The starting design is a nanobody that lies along a strand of its target, a CarD-family transcriptional regulator from Bacillota.

Target sequence: MFKVGELIIYSAHGICQIDDICEKTYNGITKKYYVLHPLDNLKLSISTPVNNKAVNMLELLDRNEAKILLNSFHSPGIEWIENNKERTKVYSDIINSGNRKELSKVVNTLLRKKVELELDNKKLLDQDLKLLISVQNILYRELAYSLNTSFESIMEEISNSVHAEVSATV

Starting nanobody: QLQLVESGGGLVQAGGSMRLSCAASGTNEKLSWGWHRQAPGKQRELVAKIYGVATVYDDSVKGRFTISRDNTKNTVYLQMNSLKVEDTAVYYCAAEEEFNLAYEYWGQGTQVTVSS

Computed backbone of the complex, before any changes:
Amino acid sequence: MFKVGELIIYSAHGICQIDDICEKTYNGITKKYYVLHPLDNLKLSISTPVNNKAVNMLELLDRNEAKILLNSFHSPGIEWIENNKERTKVYSDIINSGNRKELSKVVNTLLRKKVELELDNKKLLDQDLKLLISVQNILYRELAYSLNTSFESIMEEISNSVHAEVSATV
Amino acid sequence: QLQLVESGGGLVQAGGSMRLSCAASGTNEKLSWGWHRQAPGKQRELVAKIYGVATVYDDSVKGRFTISRDNTKNTVYLQMNSLKVEDTAVYYCAAEEEFNLAYEYWGQGTQVTVSS
């Protein structure tokens, strides 16, 4: 359904461009494949079947959808999961889904926790920080693209929203 | 506790071939696999990744390197053909429980040296 030259969201790789649609044969089975590259890493080449159900390929958010998503950082995040392994699994499943609303909830929750811990002179666990950075790199780059602004501007706006909301509840 | 052991590295002449293996010890769920490399004085970089039916390659190795896996042995392979001196690096296997961005498990690395 996507065409060569089209920009799409590809799972954890963020904004990608379709370079080619071609047939590939593996283990005697021939299928159509997208060949694509992430805009933020032109050195990578991704090959995936056109009907790969394990990975979501999505159209980019439009400007209005992006603004709604930005505003959602004024709302509460999701319930904190105390068990570290369970939390990592749940968040990883959300990241792999590509659902931008759920991704924003994960970022919101992790950022709020990070701010709360900092008030107590503590830090996020390394695993949580890695998840946060991963989601930020995916979500913030799309938001920046859709709103025609910089990653840094998006980061600053979201950080300010979260800090304001955490301060209001403490 | 998942542990990863790389093997197959060593010295090879430019233009040659080499196959790296990485085996997971410990029973486990379906794994996504990656190979990374770190040349002296450079940052570690992704070389190839396999998850589900999708593959990722760095453009510098596309067409020369092939990632593959054998789920019955919990093993991933990197077939490296047409090797160049710039492929010289420590190669690291990475694995995670199906499409986890954090790469929770890393091997200790195996040296690949390509001589001219």

All structures and outcomes here are computed predictions, not assay results. Residues are numbered sequentially along each chain, without an antibody scheme.

Binder Thr55 and Tyr57 in CDR2, with framework Asp59, form backbone hydrogen bonds to target Ser47, Ser45 and Lys43, respectively. Binder Val56 rests against target Leu44 and Ile46, while binder Glu45 and Asp58 form salt bridges with target Lys43. CDR3 reaches the target's helices.

Problem 1. Is the Val56Ser variant predicted to bind more tightly than the starting design?

Solution. No; predicted binding is weaker. Serine puts a small polar group where valine met target Leu44 and Ile46. This candidate cannot be placed reliably on the target, so lost hydrophobic contact is only a likely explanation.

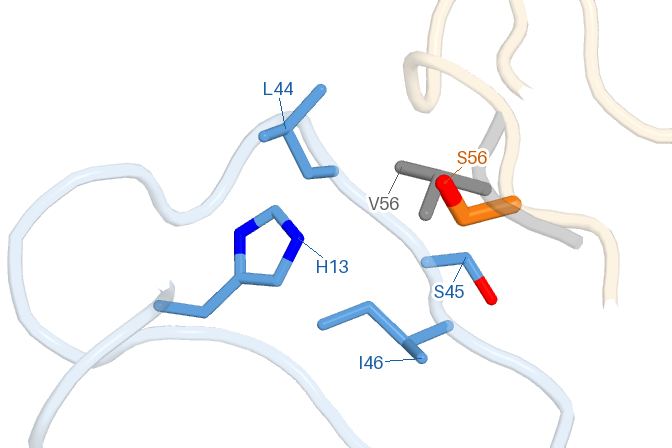
Val56Ser is overlaid on the earlier pose near target Leu44 and Ile46, with the old side chain gray, the new one orange and target residues blue. Here and below, any dashes link polar atoms that lie close in one sampled model; a bond that most other predictions lack is treated as absent in the text.

Problem 2. In modelled binding, is Phe99Thr + Asn100Ile an improvement or a regression?

Solution. A large improvement, and the new running best. In CDR3, Thr99 still touches target Asn96 but loses Phe99's backbone hydrogen bond to it and its contact with target Ala12. Asn100 hydrogen-bonded to target Ser92; Ile100 instead lies against target Ile95, Ser134 and Val135, with a backbone hydrogen bond to Ser134. Isoleucine plausibly suits this largely hydrophobic patch, though neither change is tested alone.

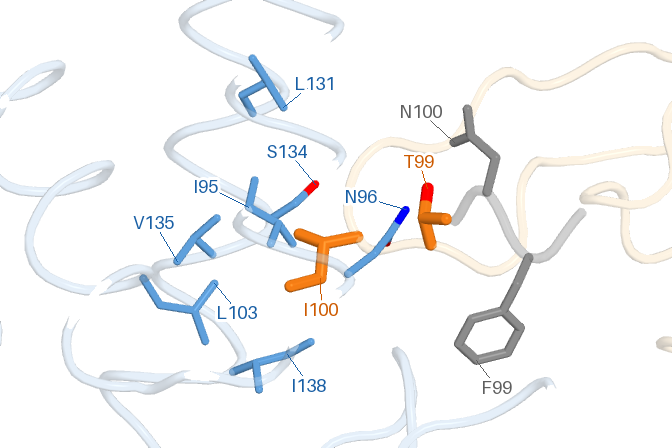
Phe99Thr + Asn100Ile is shown near target Ile95, Asn96, Ser134 and Val135, with the old binder overlaid on the new pose.

Problem 3. Does Thr55Trp make the nanobody bind better in the prediction?

Solution. Yes, predicted binding goes up, and the change is carried forward. Tryptophan keeps threonine's backbone pairing with target Ser47 and adds contact with target Lys24, Tyr26 and Tyr33. Binder Ile50 and Val53 also reach target Tyr26, and Val53 gains a backbone hydrogen bond to target Tyr33. The broad ring probably covers an aromatic surface beyond threonine's reach.

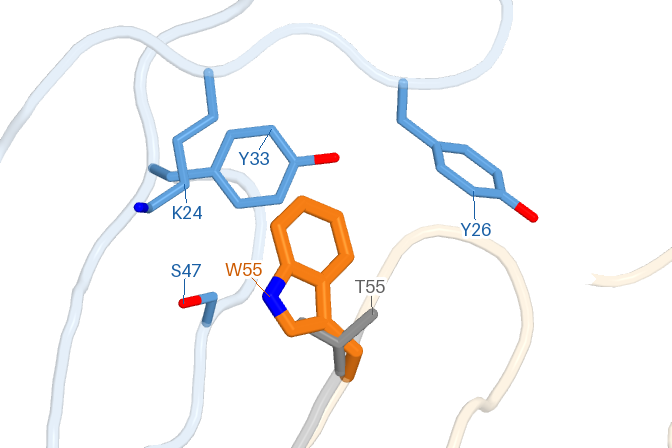
Thr55Trp is shown with target Lys24, Tyr26, Tyr33 and Ser47.

Problem 4. Would you expect Tyr51Leu + Val56Ser to destabilise the complex?

Solution. Yes, the modelled complex is greatly destabilised. In the running best, CDR2 Tyr51 touches target Ala54 and Val55, and binder Val56 covers target Leu44 and Ile46. The candidate has no dependable pose, and this pair alone cannot show how the blame divides.

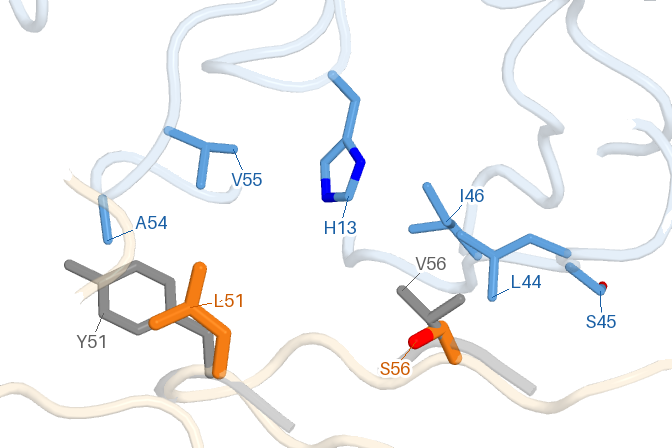
Tyr51Leu + Val56Ser is shown with target His13, Leu44, Ile46, Ala54 and Val55.

Problem 5. What does Val56Ser alone do to the running best's predicted affinity?

Solution. It reduces predicted affinity sharply. Serine still touches target Leu44 and Ile46, and CDR3 even gains contact with target Lys130 and Ser134. Proximity seems insufficient: a hydroxyl is probably a poor substitute for valine's methyl groups against these nonpolar partners.

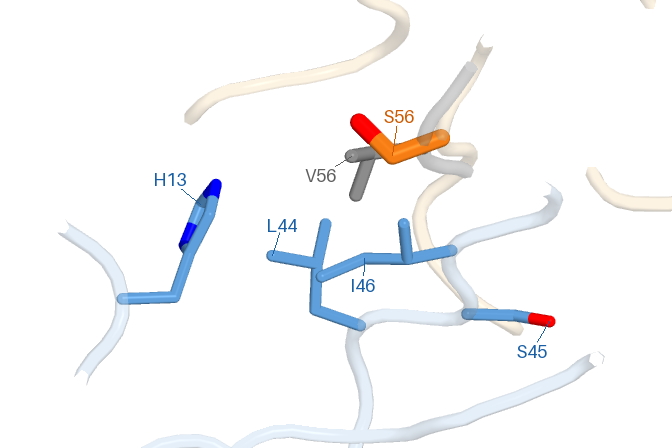
Val56Ser is shown with target His13, Leu44, Ser45 and Ile46.

Problem 6. Is the Tyr51Leu variant expected to bind more tightly than the running best?

Solution. No; computed binding is weaker. Leucine touches target His13 in place of target Ala54 and Val55. Despite some new contacts elsewhere, binder Ile50 and Val53 leave target Tyr26, and the backbone bond to target Tyr33 disappears. Tyrosine may help seat the whole CDR2 loop.

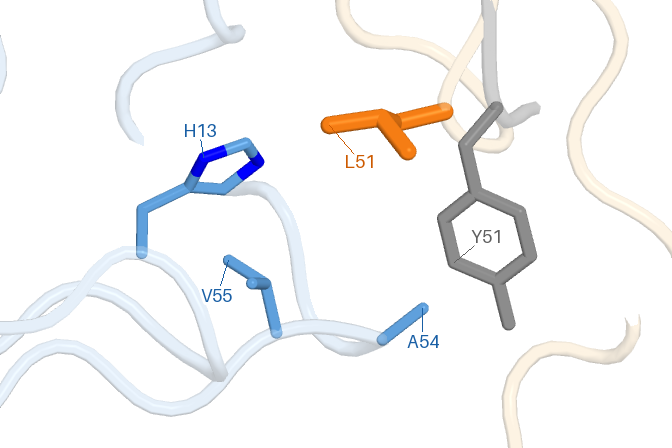
Tyr51Leu is shown with target His13, Ala54 and Val55.

Problem 7. Is Val56Gln + Asp58Gln an improvement or a regression in predicted binding?

Solution. A large regression. Gln56 sets a polar amide by target Leu44 and Ile46. Gln58, also in CDR2, loses aspartate's salt bridge and only grazes target Lys43 and Leu44. Binder Glu45 and Leu46 lose their contacts with those residues too. Either change could be responsible.

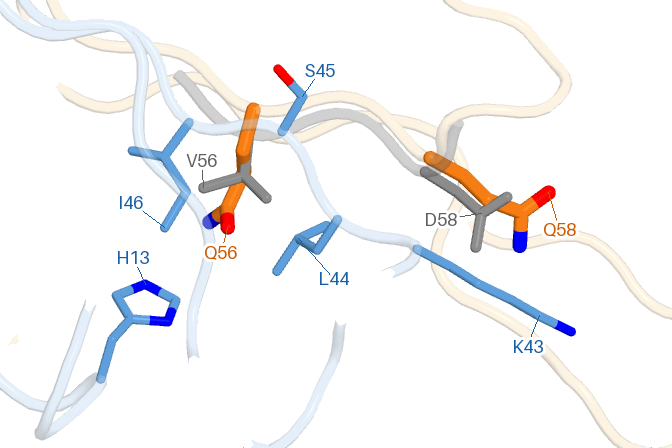
Val56Gln + Asp58Gln is shown with target Lys43, Leu44 and Ile46.

Problem 8. Does Asp58Gly make the modelled nanobody bind better?

Solution. No, it is predicted to bind much worse. Glycine has no side chain to lie against target Lys43 or pair with its charge. Binder Glu45 also loses its bridge to that lysine, and binder Tyr51 leaves target Ala54 and Val55. Added backbone flexibility may compound the lost contact.

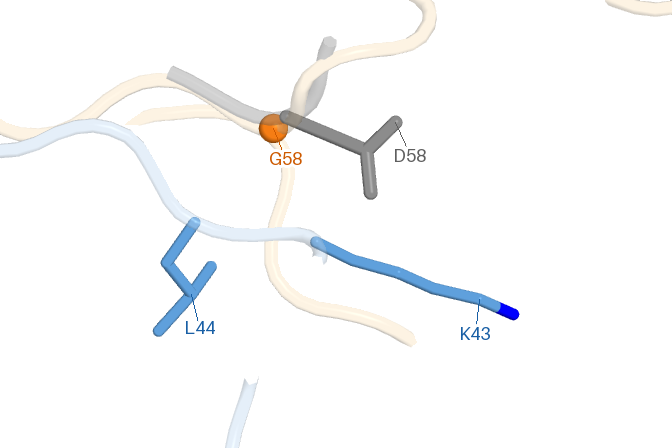
Asp58Gly is shown with target Lys43 and Leu44.

Problem 9. Would you expect Tyr51Leu + Thr99Trp to destabilise the complex?

Solution. Yes, predicted stability falls. Trp99 meets target Ser11 and Asn96, where threonine only brushed Asn96. Leu51, however, gives up target Ala54 and Val55 for a faint touch on target His13, and CDR2 again loses contacts with target Tyr26 and Tyr33. This resembles Tyr51Leu alone, suggesting that tryptophan does not make up for it.

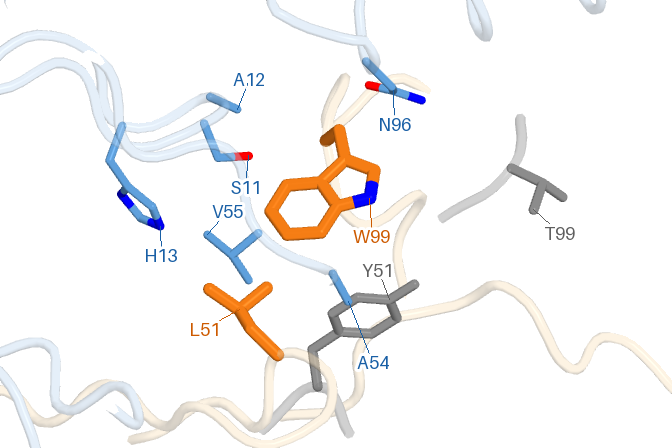
Tyr51Leu + Thr99Trp is shown near target Ser11, His13, Ala54, Val55 and Asn96, with the old binder overlaid on the new pose.

Problem 10. What does Val53Ile + Asp58Trp do to computed affinity?

Solution. It leaves it about the same, so the running best stands. In CDR2, Ile53 keeps valine's contacts and adds target Lys31. Trp58 lies against target Lys43 and Leu44, while both salt bridges to that lysine vanish. Broader contact may replace charge pairing, or the two changes may offset each other.

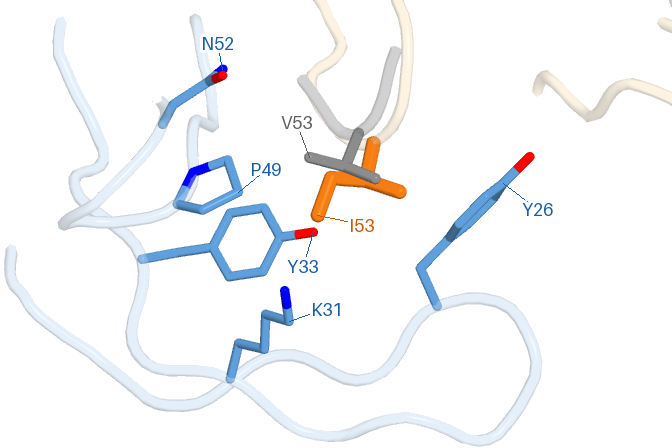
Val53Ile is shown with target Tyr26, Lys31, Tyr33 and Pro49.

Problem 11. Is the Tyr57Pro variant predicted to bind more tightly than the running best?

Solution. No; predicted binding is far weaker. Binder Tyr57 pairs its backbone with target Ser45. Proline lacks an amide hydrogen and constrains the chain, so it probably disrupts this pairing, although no trustworthy pose emerges to confirm that.

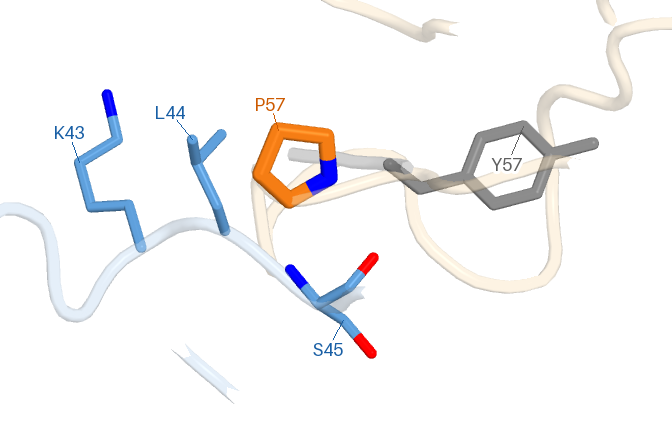
Tyr57Pro is overlaid on the earlier pose beside target Lys43, Leu44 and Ser45.

Problem 12. In computed binding, is Gly52Leu an improvement or a regression?

Solution. A regression. This CDR2 glycine only skims target Tyr26, and leucine finds no consistent partner, so direct contacts explain little. Binder Tyr51 trades target Ala54 and Val55 for a hydrogen bond to target His13, and binder Val53 leaves target Tyr26. Glycine may permit a loop shape that positions its neighbours.

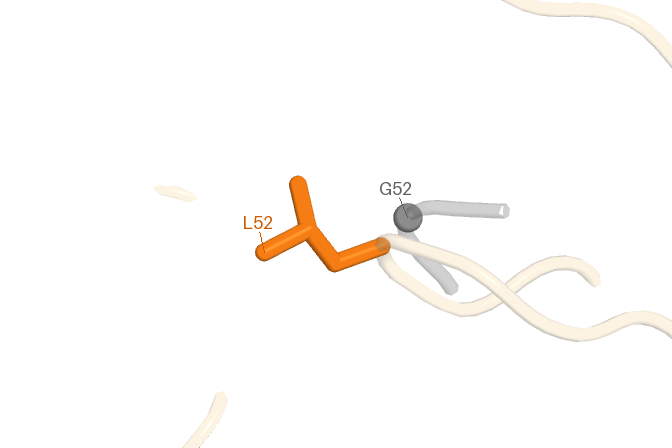
Gly52Leu is shown with no target residue near enough to draw.

Problem 13. Would you expect Val56Tyr to destabilise the complex?

Solution. Yes, a large loss of stability is predicted. The candidate settles into no reliable pose. Tyrosine may be too bulky for the space valine occupies against target Leu44 and Ile46.

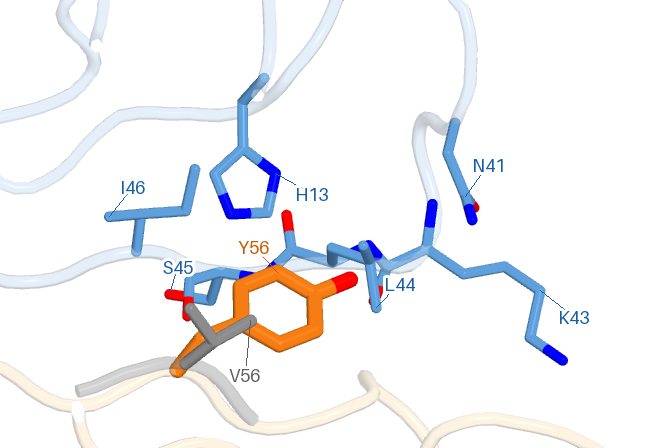
Val56Tyr is overlaid on the earlier pose near target His13, Leu44 and Ile46.

Problem 14. What does Ala54Gln do to modelled affinity?

Solution. It reduces it. Glutamine keeps this CDR2 alanine's contact with target Thr48 and adds a hydrogen bond to target Tyr10, while binder Tyr51 loses target Ala54. The new bond may not repay the cost of accommodating a longer polar side chain.

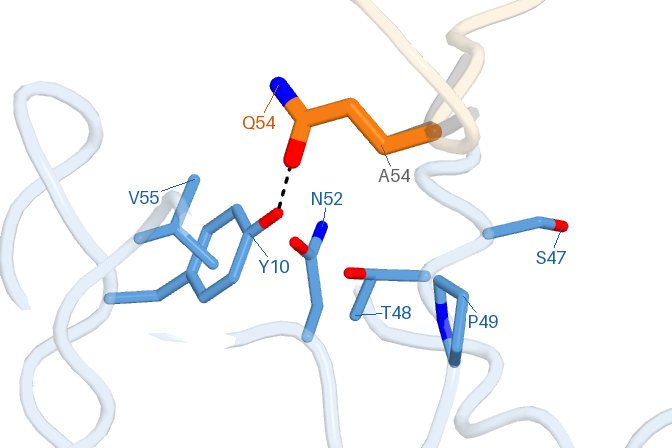
Ala54Gln is shown with target Tyr10, Thr48 and Val55.

Problem 15. Does Val53Asp make the nanobody bind better in the prediction?

Solution. Yes, predicted binding goes up, and the change is kept. Aspartate gives up valine's contact with target Tyr26 but forms a salt bridge with target Lys31. Contact with target Pro49 and the backbone bond to target Tyr33 remain, so the charge pair probably explains the gain.

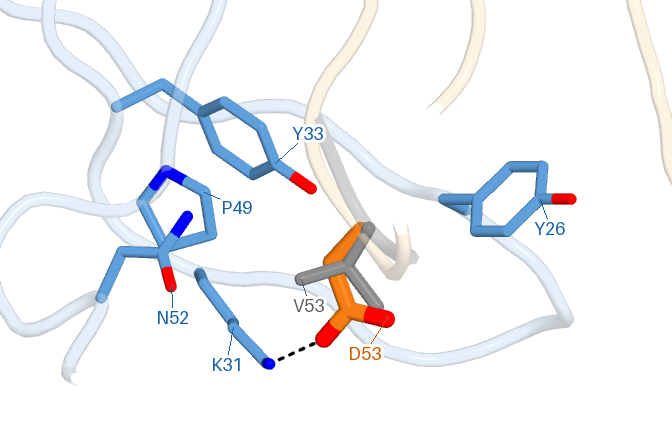
Val53Asp is shown with target Tyr26, Lys31, Tyr33 and Pro49.

The best design overall carries Val53Asp + Thr55Trp + Phe99Thr + Asn100Ile. Its interface is confidently modelled, and its predicted binding is far better than the starting design's.

Final nanobody: QLQLVESGGGLVQAGGSMRLSCAASGTNEKLSWGWHRQAPGKQRELVAKIYGDAWVYDDSVKGRFTISRDNTKNTVYLQMNSLKVEDTAVYYCAAEEETILAYEYWGQGTQVTVSS

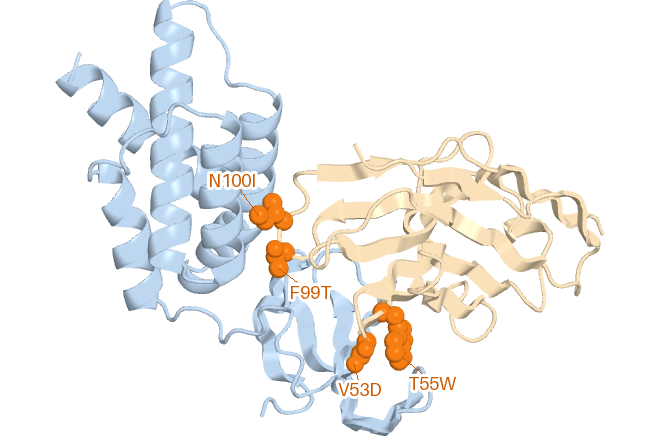
The final complex is shown with the target pale blue, the binder pale orange and side chains that differ from the start as orange spheres.

The predictions favour a binder whose positions 55, 57 and 59 pair through the backbone with target Ser47, Ser45 and Lys43. Around that pairing, they favour compact, hydrophobic Val56 against target Leu44 and Ile46, a large aromatic at binder 55 beside target Tyr26 and Tyr33, and an acid at binder 53 facing target Lys31. Binder 58 appears to need a side chain that engages target Lys43, as aspartate does. In CDR3, Thr99 and Ile100 are favoured as a pair, with threonine finally hydrogen-bonding to target Asn96 and isoleucine against target Ser92, Ile95 and Leu131.

On the binder, the predictions argue against polar or bulky residues at 56, proline at 57, glycine at 58, leucine in place of Tyr51, and long side chains in place of Gly52 or Ala54.